A tryptophan on a loop, near a helix studded with glutamates, is the landmark of this site on a MerR family transcriptional regulator from Pseudomonadota. The binder is an antibody Fv, made of heavy-chain (HC) and light-chain (LC) variable domains. All structures and binding effects described here are computed rather than measured.

Target sequence: MPHAFHLPAQMAELLGDDSLTLEELARACRRAPEWVSEHVEAGVIAPRPAEGSGLVTWRFASTTLVRARRVAELEDCFGADPHLAALTVDLMEEVGELRRQLRQLRPTGPSP

Starting binder: VH: QVQLVQSGAEVKKPGSSVKVSCKASGGYFKFLMIHWVRQAPGQGLEYLGYIIPENGFSNYNEKFKGRVTITADKSTSTAYMELSSLRSEDTAVYYCARQSHSIPSGGLAYWGQGTMVTVSS VL: DVVMTQSPLSLPVTLGQPASISCRSSQSLLSSDGDNYLYWFQQRPGQSPRRLIYKASNRDSGVPDRFSGSGSGTDFTLKISRVEAEDVGVYYCMQGHQLLKTFGQGTKLEIK

In silico complex, binder last:
């Protein structure tokens, strides 16, 4: 199953240790800002935890960008409703984490 | 089926603290929120704040900052609202609520049964 | 802060007659996606609030056809075409344009 969901190296470099605003995330997903806010409201993606108290501007981590782009792509490519797209991405992330844990438990040959 | 079950009624003295729990079951999205709303006897609904249990992101109504703390334990799917320095004006039913898991319906679709908190000397 | 103002605050109605409740927002609740983030709730005596209308005009599942919502921007209306005894309670509007929600003062509907 398709490599379309790999995080591009260029995208990872762009984000570094910086975070994105709502508008930046929307542009990176090729969506309107309202798409982002609706997906936060629905519980599909979340802003970074705030530092300190008070009302803060939404900031989004690079892992959220990867997740959001995957959700948007599933909505486009498969006509998946947002609920199904979000569940699919949750499964993809779980598989990725399990594979990472397996590599840490066993010495492997040369990496791809 | 989304269910929100709250802890039982409490009677507190002024100056003390109260911690109300809300256990959420059901719902499909990883970053669903739990919202807190209160209602003094004979009064309207007053919004307190919310938390995303998965990552701890929270925010509060400015009126209650410094006195309210909303936390969560994602392993038990439970959120907590703690209100400190209680006054008689804090006597109210405290509700938790959750948005619908469907896009675009949003809002506070599901409500807990409410927890009566009485502050009296 | 978005302020929500309801009128009337008390609404005595004869059984079988229509009822109308107004809600005004200090800021537009219309998003660029064309949706108004305005919600209506019913609270019967001794019960938790129940959502009736989402996004200004959409009835929740199980809400009778006699309830309807309308309006856009800053002015919204909840109508009950024919009031029944079970409709007694307090009705609230709420803005959901922001994650921090704001309620109107409530309208107490009574049978006279």
């Amino acid at each position: 199953m398709p490599h379309a969901f790999h995080l591009p190296a260029q995208m990872a470099e762009l984000l570094g240790d910086d975070s994105l605003t709502l508008e930046e995330l929307a542009r990176a997903c090729r969506r309107a800002p309202e798409w982002v806010s609706e997906h936060v409201e629905a519980g599909v993606i979340a802003p970074r935890p705030a530092e300190g108290s008070g009302l803060v501007t939404w900031r989004f981590a690079s892992t959220t960008l990867v997740r959001a782009r995957r959700v948007a792509e599933l909505e486009d490519c498969f006509g998946a409703d947002p609920h199904l797209a979000a569940l699919t991405v949750d499964l993809m992330e779980e598989v990725g984490e399990l594979r990472r844990q397996l590599r840490q438990l066993r010495p492997t040959g040369p990496s791809p | 089926q989304v269910q929100l079950v709250q802890s039982g009624a409490e009677v507190k003295k002024p100056g003390s603290s109260v911690k109300v729990s809300c256990k959420a079951s059901g719902g499909y999205f990883k970053f669903l929120m739990i919202h807190w709303v209160r209602q003094a006897p004979g009064q309207g609904l007053e919004y307190l704040g919310y938390i995303i249990p998965e990552n701890g992101f929270s925010n509060y109504n400015e009126k209650f900052k410094g006195r309210v703390t909303i936390t969560a334990d994602k392993s038990t799917s439970t959120a907590y609202m703690e209100l400190s320095s209680l006054r008689s004006e804090d006597t109210a039913v405290y509700y938790c609520a959750r948005q619908s898991h469907s896009i675009p319906s949003g809002g506070l679709a599901y409500w807990g049964q409410g927890t009566m908190v009485t502050v009296s000397s | 802060d978005v302020v929500m103002t309801q009128s009337p605050l008390s609404l005595p109605v004869t059984l079988g007659q229509p009822a109308s409740i107004s809600c005004r927002s200090s800021q537009s609740l219309l998003s660029s996606d064309g949706d108004n983030y305005l919600y209506w709730f019913q609270q019967r005596p001794g019960q938790s609030p129940r959502r009736l209308i989402y996004k200004a005009s959409n009835r929740d599942s199980g809400v009778p056809d006699r309830f309807s919502g309308s309006g856009s921007g800053t002015d919204f209306t909840l109508k009950i075409s024919r009031v029944e005894a079970e409709d007694v309670g307090v009705y609230y509007c709420m803005q959901g344009h922001q994650l921090l929600k704001t309620f109107g003062q409530g309208t107490k509907l009574e049978i006279k």

Numbering runs sequentially along each chain, not by an antibody scheme. Binder residues carry HC or LC, and unprefixed residues belong to the target. Each candidate is built on the best design so far, the incumbent, and compared with it.

The first candidate is HC L32P, in CDR-H1, where the leucine only grazes Ala42 and Gly43. The mutation is predicted to favor binding and is carried forward. Proline rests against Ala42 and the pose shifts: HC Met33 gains a backbone hydrogen bond with Glu41 and HC Tyr28 bonds to Asp90, while HC Lys30 and HC Phe31 lose their links to Glu93 and Gly43, respectively. Proline restricts the backbone, which may hold the loop in a suitable shape.

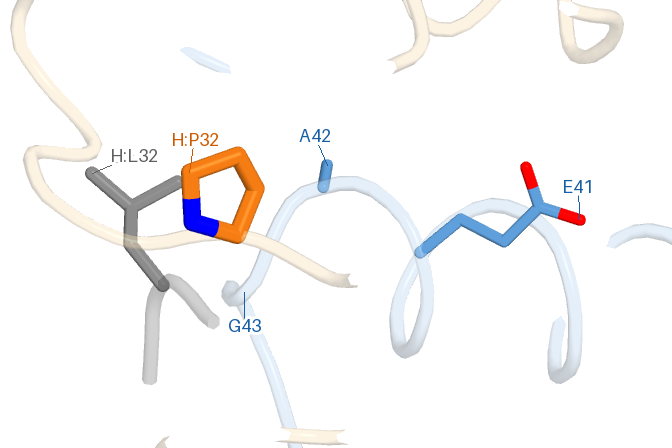
HC L32P, with the old side chain gray, the new one orange, and target residues Glu41, Ala42 and Gly43 blue. The close-ups each come from a single predicted structure, whose polar contacts are dashed; a bond that most other predictions lack is treated as absent in the text.

HC F29N replaces a ring that touches Ala42, Gly43, Val44, His83 and Ala86. If tested, this candidate is expected to come out level with the incumbent, which stays. Asparagine makes no lasting contact, and the contacts do not explain why losing the ring costs so little.

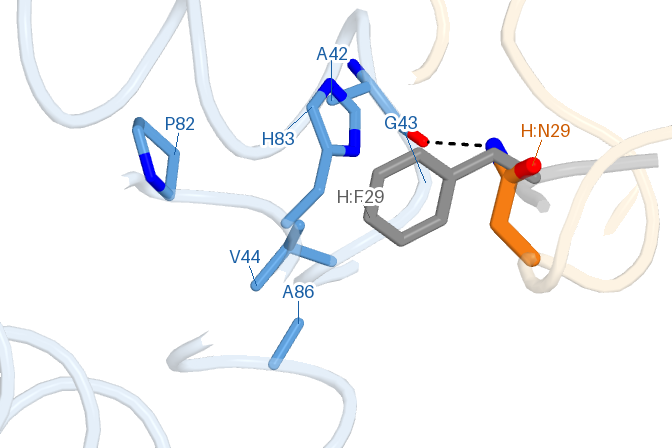
HC F29N, with target residues including Ala42, Val44, His83 and Ala86.

LC L99Y changes a CDR-L3 leucine that lies against Trp58, the landmark tryptophan. Benchmarked against the incumbent, it ranks about equally for predicted binding and is set aside. Tyrosine also meets Trp58, apparently to no greater advantage. Elsewhere, LC Tyr37 gains a hydrogen bond to Glu38 as HC Tyr28 loses its bond to Asp90.

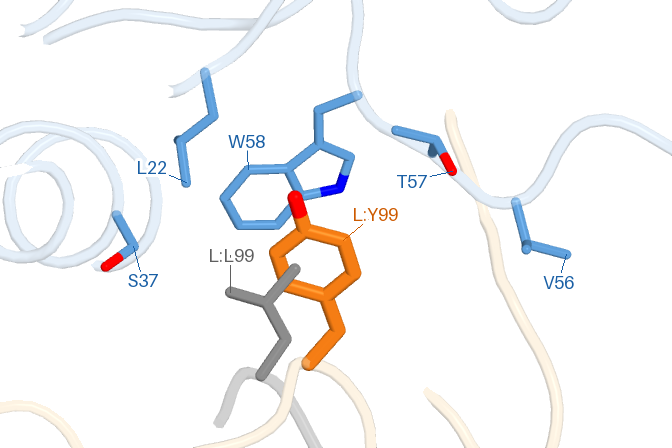
LC L99Y, with the target's Leu22, Ser37, Val56, Thr57 and Trp58.

HC P32K exchanges the proline beside Ala42 for a long, charged residue. Modelled binding strength seems lower than for the incumbent, so proline stays. Lysine still reaches Ala42, and the HC His101 backbone gains a bond to His83, but HC Tyr28 lets go of His83 and Asp90. This suggests that loop shape matters more here than simply touching Ala42.

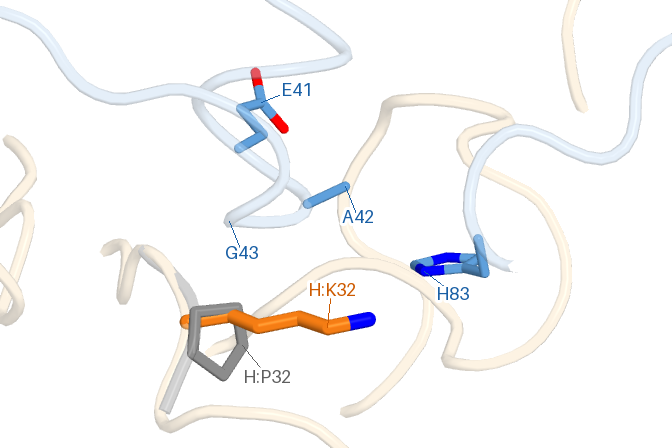
HC P32K, with the target's Glu41, Ala42, Gly43 and His83.

HC S105M + LC H97R alters both CDR3 loops. The serine scarcely reaches Glu38, and the histidine hydrogen-bonds to Glu34. With these mutations, affinity is predicted to increase, and both join the incumbent. Methionine spreads across Glu38, His39, Ala42 and Pro82, while arginine forms a salt bridge with Glu34. Added buried surface and charge pairing are both plausible causes, and their shares cannot be separated.

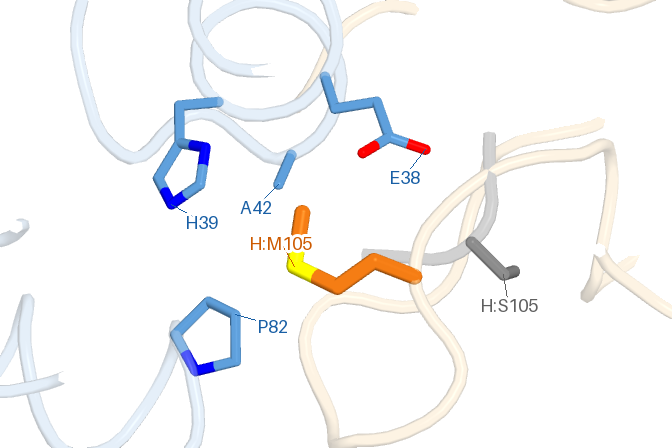
HC S105M, with the target's Glu38, His39, Ala42 and Pro82.

HC Y50N replaces a CDR-H2 tyrosine that leans on Trp58. The variant roughly keeps its predicted affinity, and the incumbent stands. Asparagine finds no stable partner on the target, and HC His35 loses its hydrogen bond to Glu41. Other residues around Trp58 may cover it well enough without this ring.

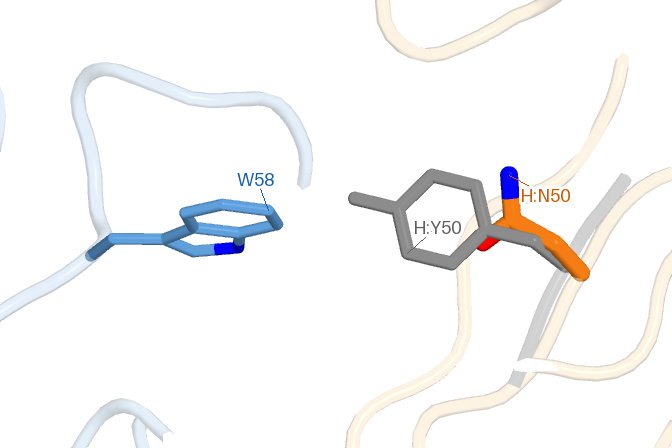
HC Y50N, with the target's Trp58.

LC K55V changes a CDR-L2 lysine that forms a salt bridge with Glu38. The mutation is computed to disfavor binding and is dropped. Valine does not engage the target, and HC Met105 also loses touch with Glu38. A short, uncharged side chain probably leaves this glutamate without a useful countercharge.

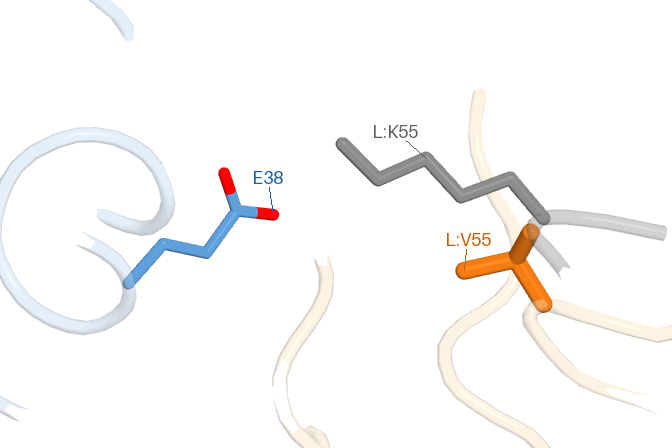
LC K55V, with the target's Glu38.

LC Y37D replaces a CDR-L1 tyrosine lying along Glu34 and Glu38. In a test, this candidate is expected to finish behind the incumbent, so tyrosine is retained. Aspartate brings a negative charge close to Glu38. Repulsion and the missing ring probably outweigh the new bonds elsewhere, which include a salt bridge from HC Lys30 to Asp90.

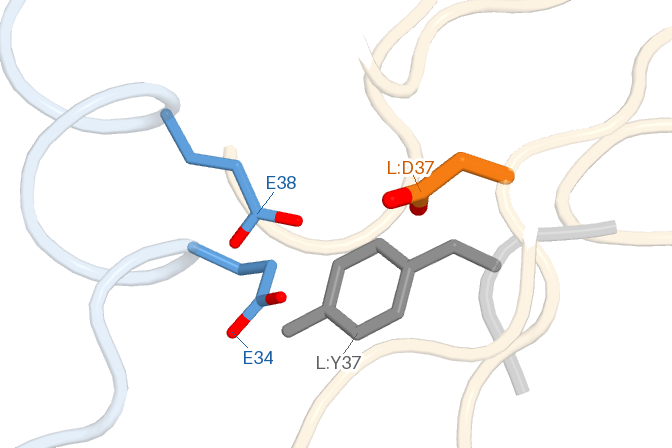
LC Y37D, with the target's Glu34 and Glu38.

LC L99P returns to the leucine that touches Trp58. Set against the incumbent, this candidate ranks higher for predicted binding and takes its place. Proline keeps the Trp58 contact, HC Lys30 gains a salt bridge with Asp90, and HC Asn55 loses a bond to the Arg48 backbone. The local contacts do not explain the gain, though a stiffer CDR-L3 could help seat the binder.

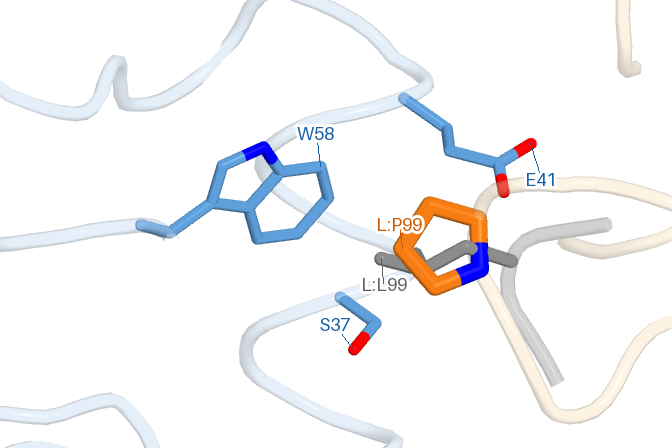
LC L99P, with the target's Ser37, Glu41 and Trp58.

LC P99Y puts an aromatic ring in place of that proline next to Trp58. Computed binding strength appears lower than for the incumbent, which keeps its proline. Tyrosine still meets Trp58, but HC Met105 slips away from His39 and Pro82. Leucine, tyrosine and proline all reach the tryptophan, so proline's edge probably lies in backbone geometry. Notice that tyrosine can tie in one comparison and lose in another, because the incumbent has changed.

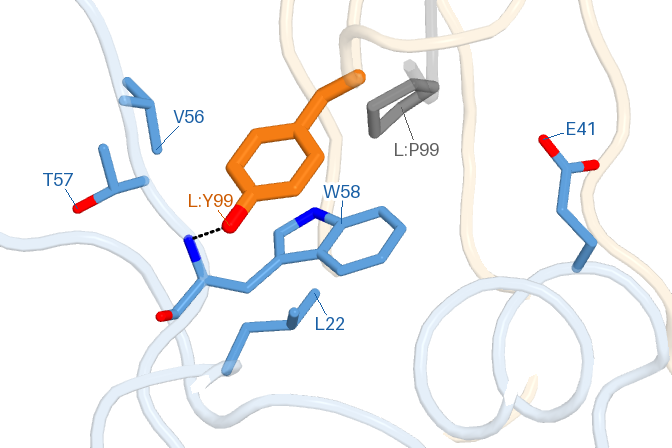
LC P99Y, with the target's Leu22, Glu41, Val56, Thr57 and Trp58.

HC I52Y enlarges a CDR-H2 residue that sits among Val40, Pro47 and Trp58. With this mutation, affinity is expected to fall sharply, and isoleucine stays. Tyrosine hydrogen-bonds to the backbone of Gly43 and Ile45 and touches Ala46 and Pro47, but it leaves Val40 and Trp58. The bonds from HC His35 to Glu41 and from HC Gln99 to the Glu38 backbone also disappear. The larger ring seems to unsettle the surrounding fit by more than its new bonds repay.

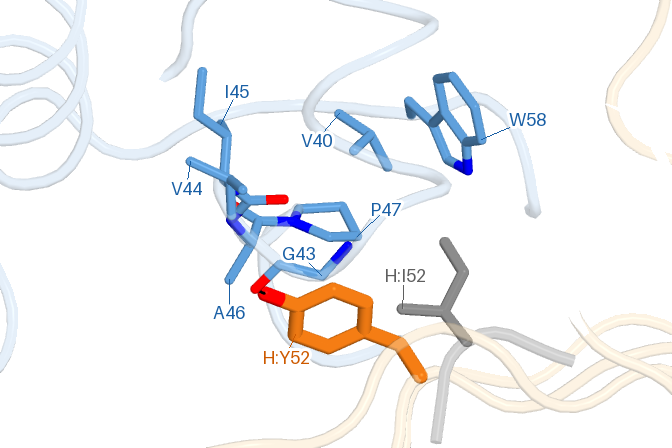
HC I52Y, with target residues including Val40, Gly43, Ile45, Pro47 and Trp58.

HC K30L replaces a lysine that touches Gly43 and pairs with Asp90 while lying near the positive Arg67. The variant holds about the same predicted affinity and is not adopted. Leucine settles against Gly43, His83 and Ala86. Added nonpolar contact and relief from repulsion may balance the lost salt bridge.

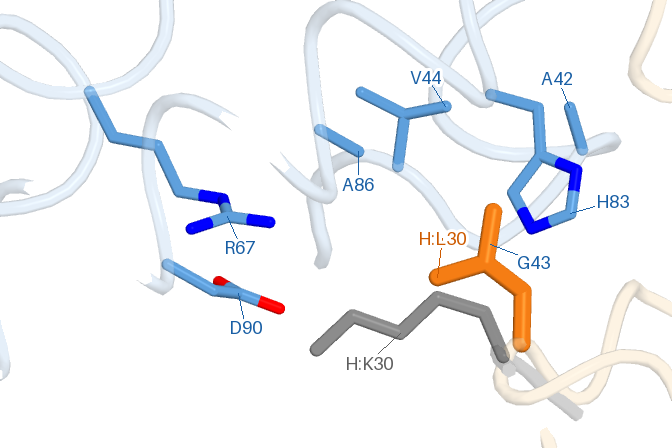
HC K30L, with target residues including Gly43, Arg67, His83, Ala86 and Asp90.

HC F31L changes the neighboring phenylalanine, which now just brushes Gly43. The mutation has a neutral influence on modelled binding, leaving the incumbent in place. Leucine skims Gly43 just as lightly, and HC Glu54 loses contact with Ala46. Neither side chain seems to contribute much from this position.

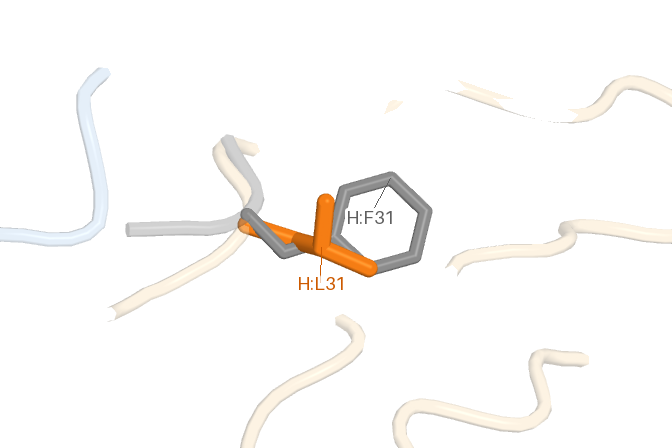
HC F31L, with no target residue near enough to be drawn.

HC I52L + LC S31F changes the isoleucine against Val40, Pro47 and Trp58, together with a serine that hydrogen-bonds to Glu34. If tested, the pair is predicted to come out far behind the incumbent, and neither is kept. Leucine retains Val40 and Pro47 but misses Trp58, while phenylalanine touches Glu34 without the hydrogen bond. HC His35 and HC Gln99 lose the same bonds as with HC I52Y. That resemblance hints at a need for isoleucine's shape, but either mutation could be responsible.

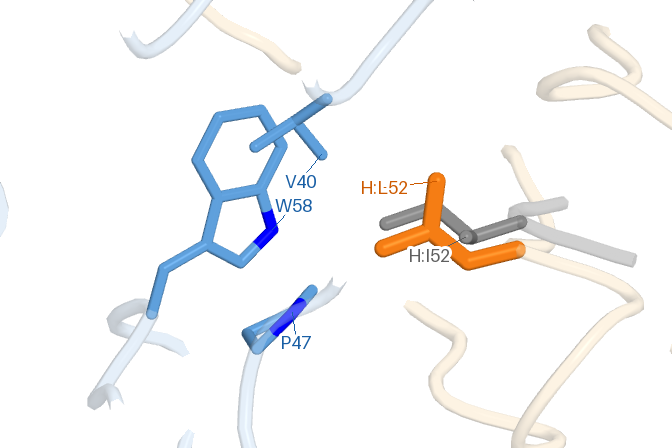
HC I52L, with the target's Val40, Pro47 and Trp58.

HC N55D + HC M105V replaces an asparagine that bonds to the Pro47 backbone and touches Pro49, along with the methionine spanning Glu38, His39, Ala42 and Pro82. Compared with the incumbent, this candidate ranks far lower for predicted binding and is discarded. Its placement on the target is too uncertain for new contacts to be read. In principle, aspartate cannot donate asparagine's hydrogen bond and valine lacks methionine's reach, but the loss cannot be assigned to either.

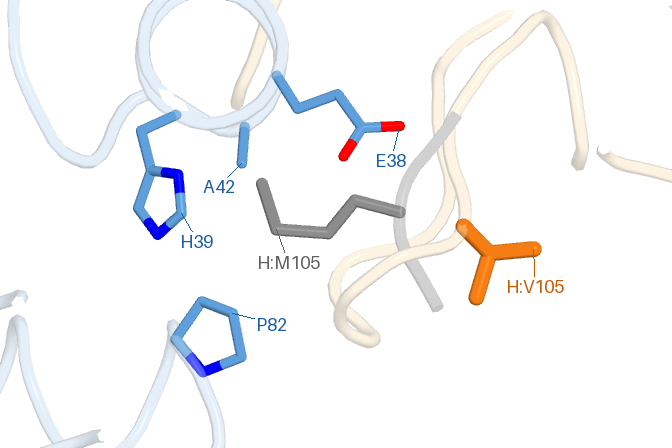
HC M105V, laid onto the earlier design's pose, with the target's Glu38, His39, Ala42 and Pro82.

HC H101Q changes a CDR-H3 histidine that rests against His83. Predicted binding strength seems level with that of the incumbent, which is retained. Glutamine instead touches Ala42 and hydrogen-bonds to its backbone, apparently an even trade.

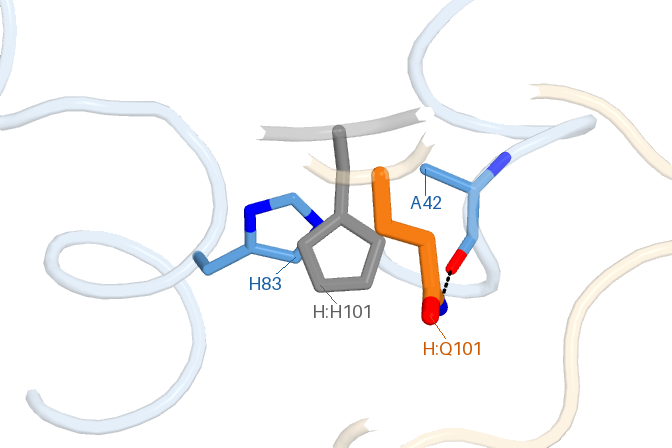
HC H101Q, with the target's Ala42 and His83.

The best design overall carries HC L32P + HC S105M + LC H97R + LC L99P. It ranks far above the start for predicted binding, with moderate confidence in its modelled interface.

Final binder: VH: QVQLVQSGAEVKKPGSSVKVSCKASGGYFKFPMIHWVRQAPGQGLEYLGYIIPENGFSNYNEKFKGRVTITADKSTSTAYMELSSLRSEDTAVYYCARQSHSIPMGGLAYWGQGTMVTVSS VL: DVVMTQSPLSLPVTLGQPASISCRSSQSLLSSDGDNYLYWFQQRPGQSPRRLIYKASNRDSGVPDRFSGSGSGTDFTLKISRVEAEDVGVYYCMQGRQPLKTFGQGTKLEIK

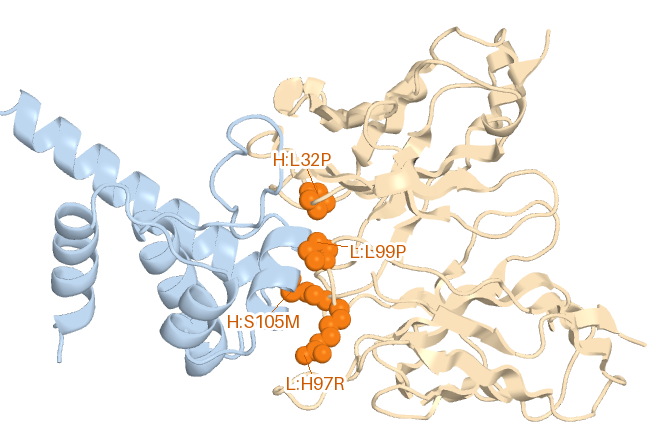
The whole final complex, with the target pale blue, the binder pale orange, and the side chains that differ from the start as orange spheres.

For this target, the predictions favor positive charges and hydrogen-bond donors along the acidic helix. LC Arg97 pairs with Glu34, LC Lys55 with Glu38 and LC Lys101 with Glu41, although only LC Lys55 is probed on its own. They also favor well-fitted nonpolar side chains: HC Ile52 among Val40, Pro47 and Trp58, and probably the long HC Met105 across His39, Ala42 and Pro82, a position varied only alongside other mutations. At HC 32 beside Ala42 and LC 99 beside Trp58, proline ranks above the alternatives tried, plausibly by shaping the loops.

HC positions 29, 30, 31, 50 and 101 accept the substitutions tried with little predicted change, so a visible contact need not be an important one. The predictions argue against removing the countercharge for Glu38, replacing LC Tyr37 with an acid beside that glutamate, or putting a bulky ring at HC 52, even one that brings new hydrogen bonds.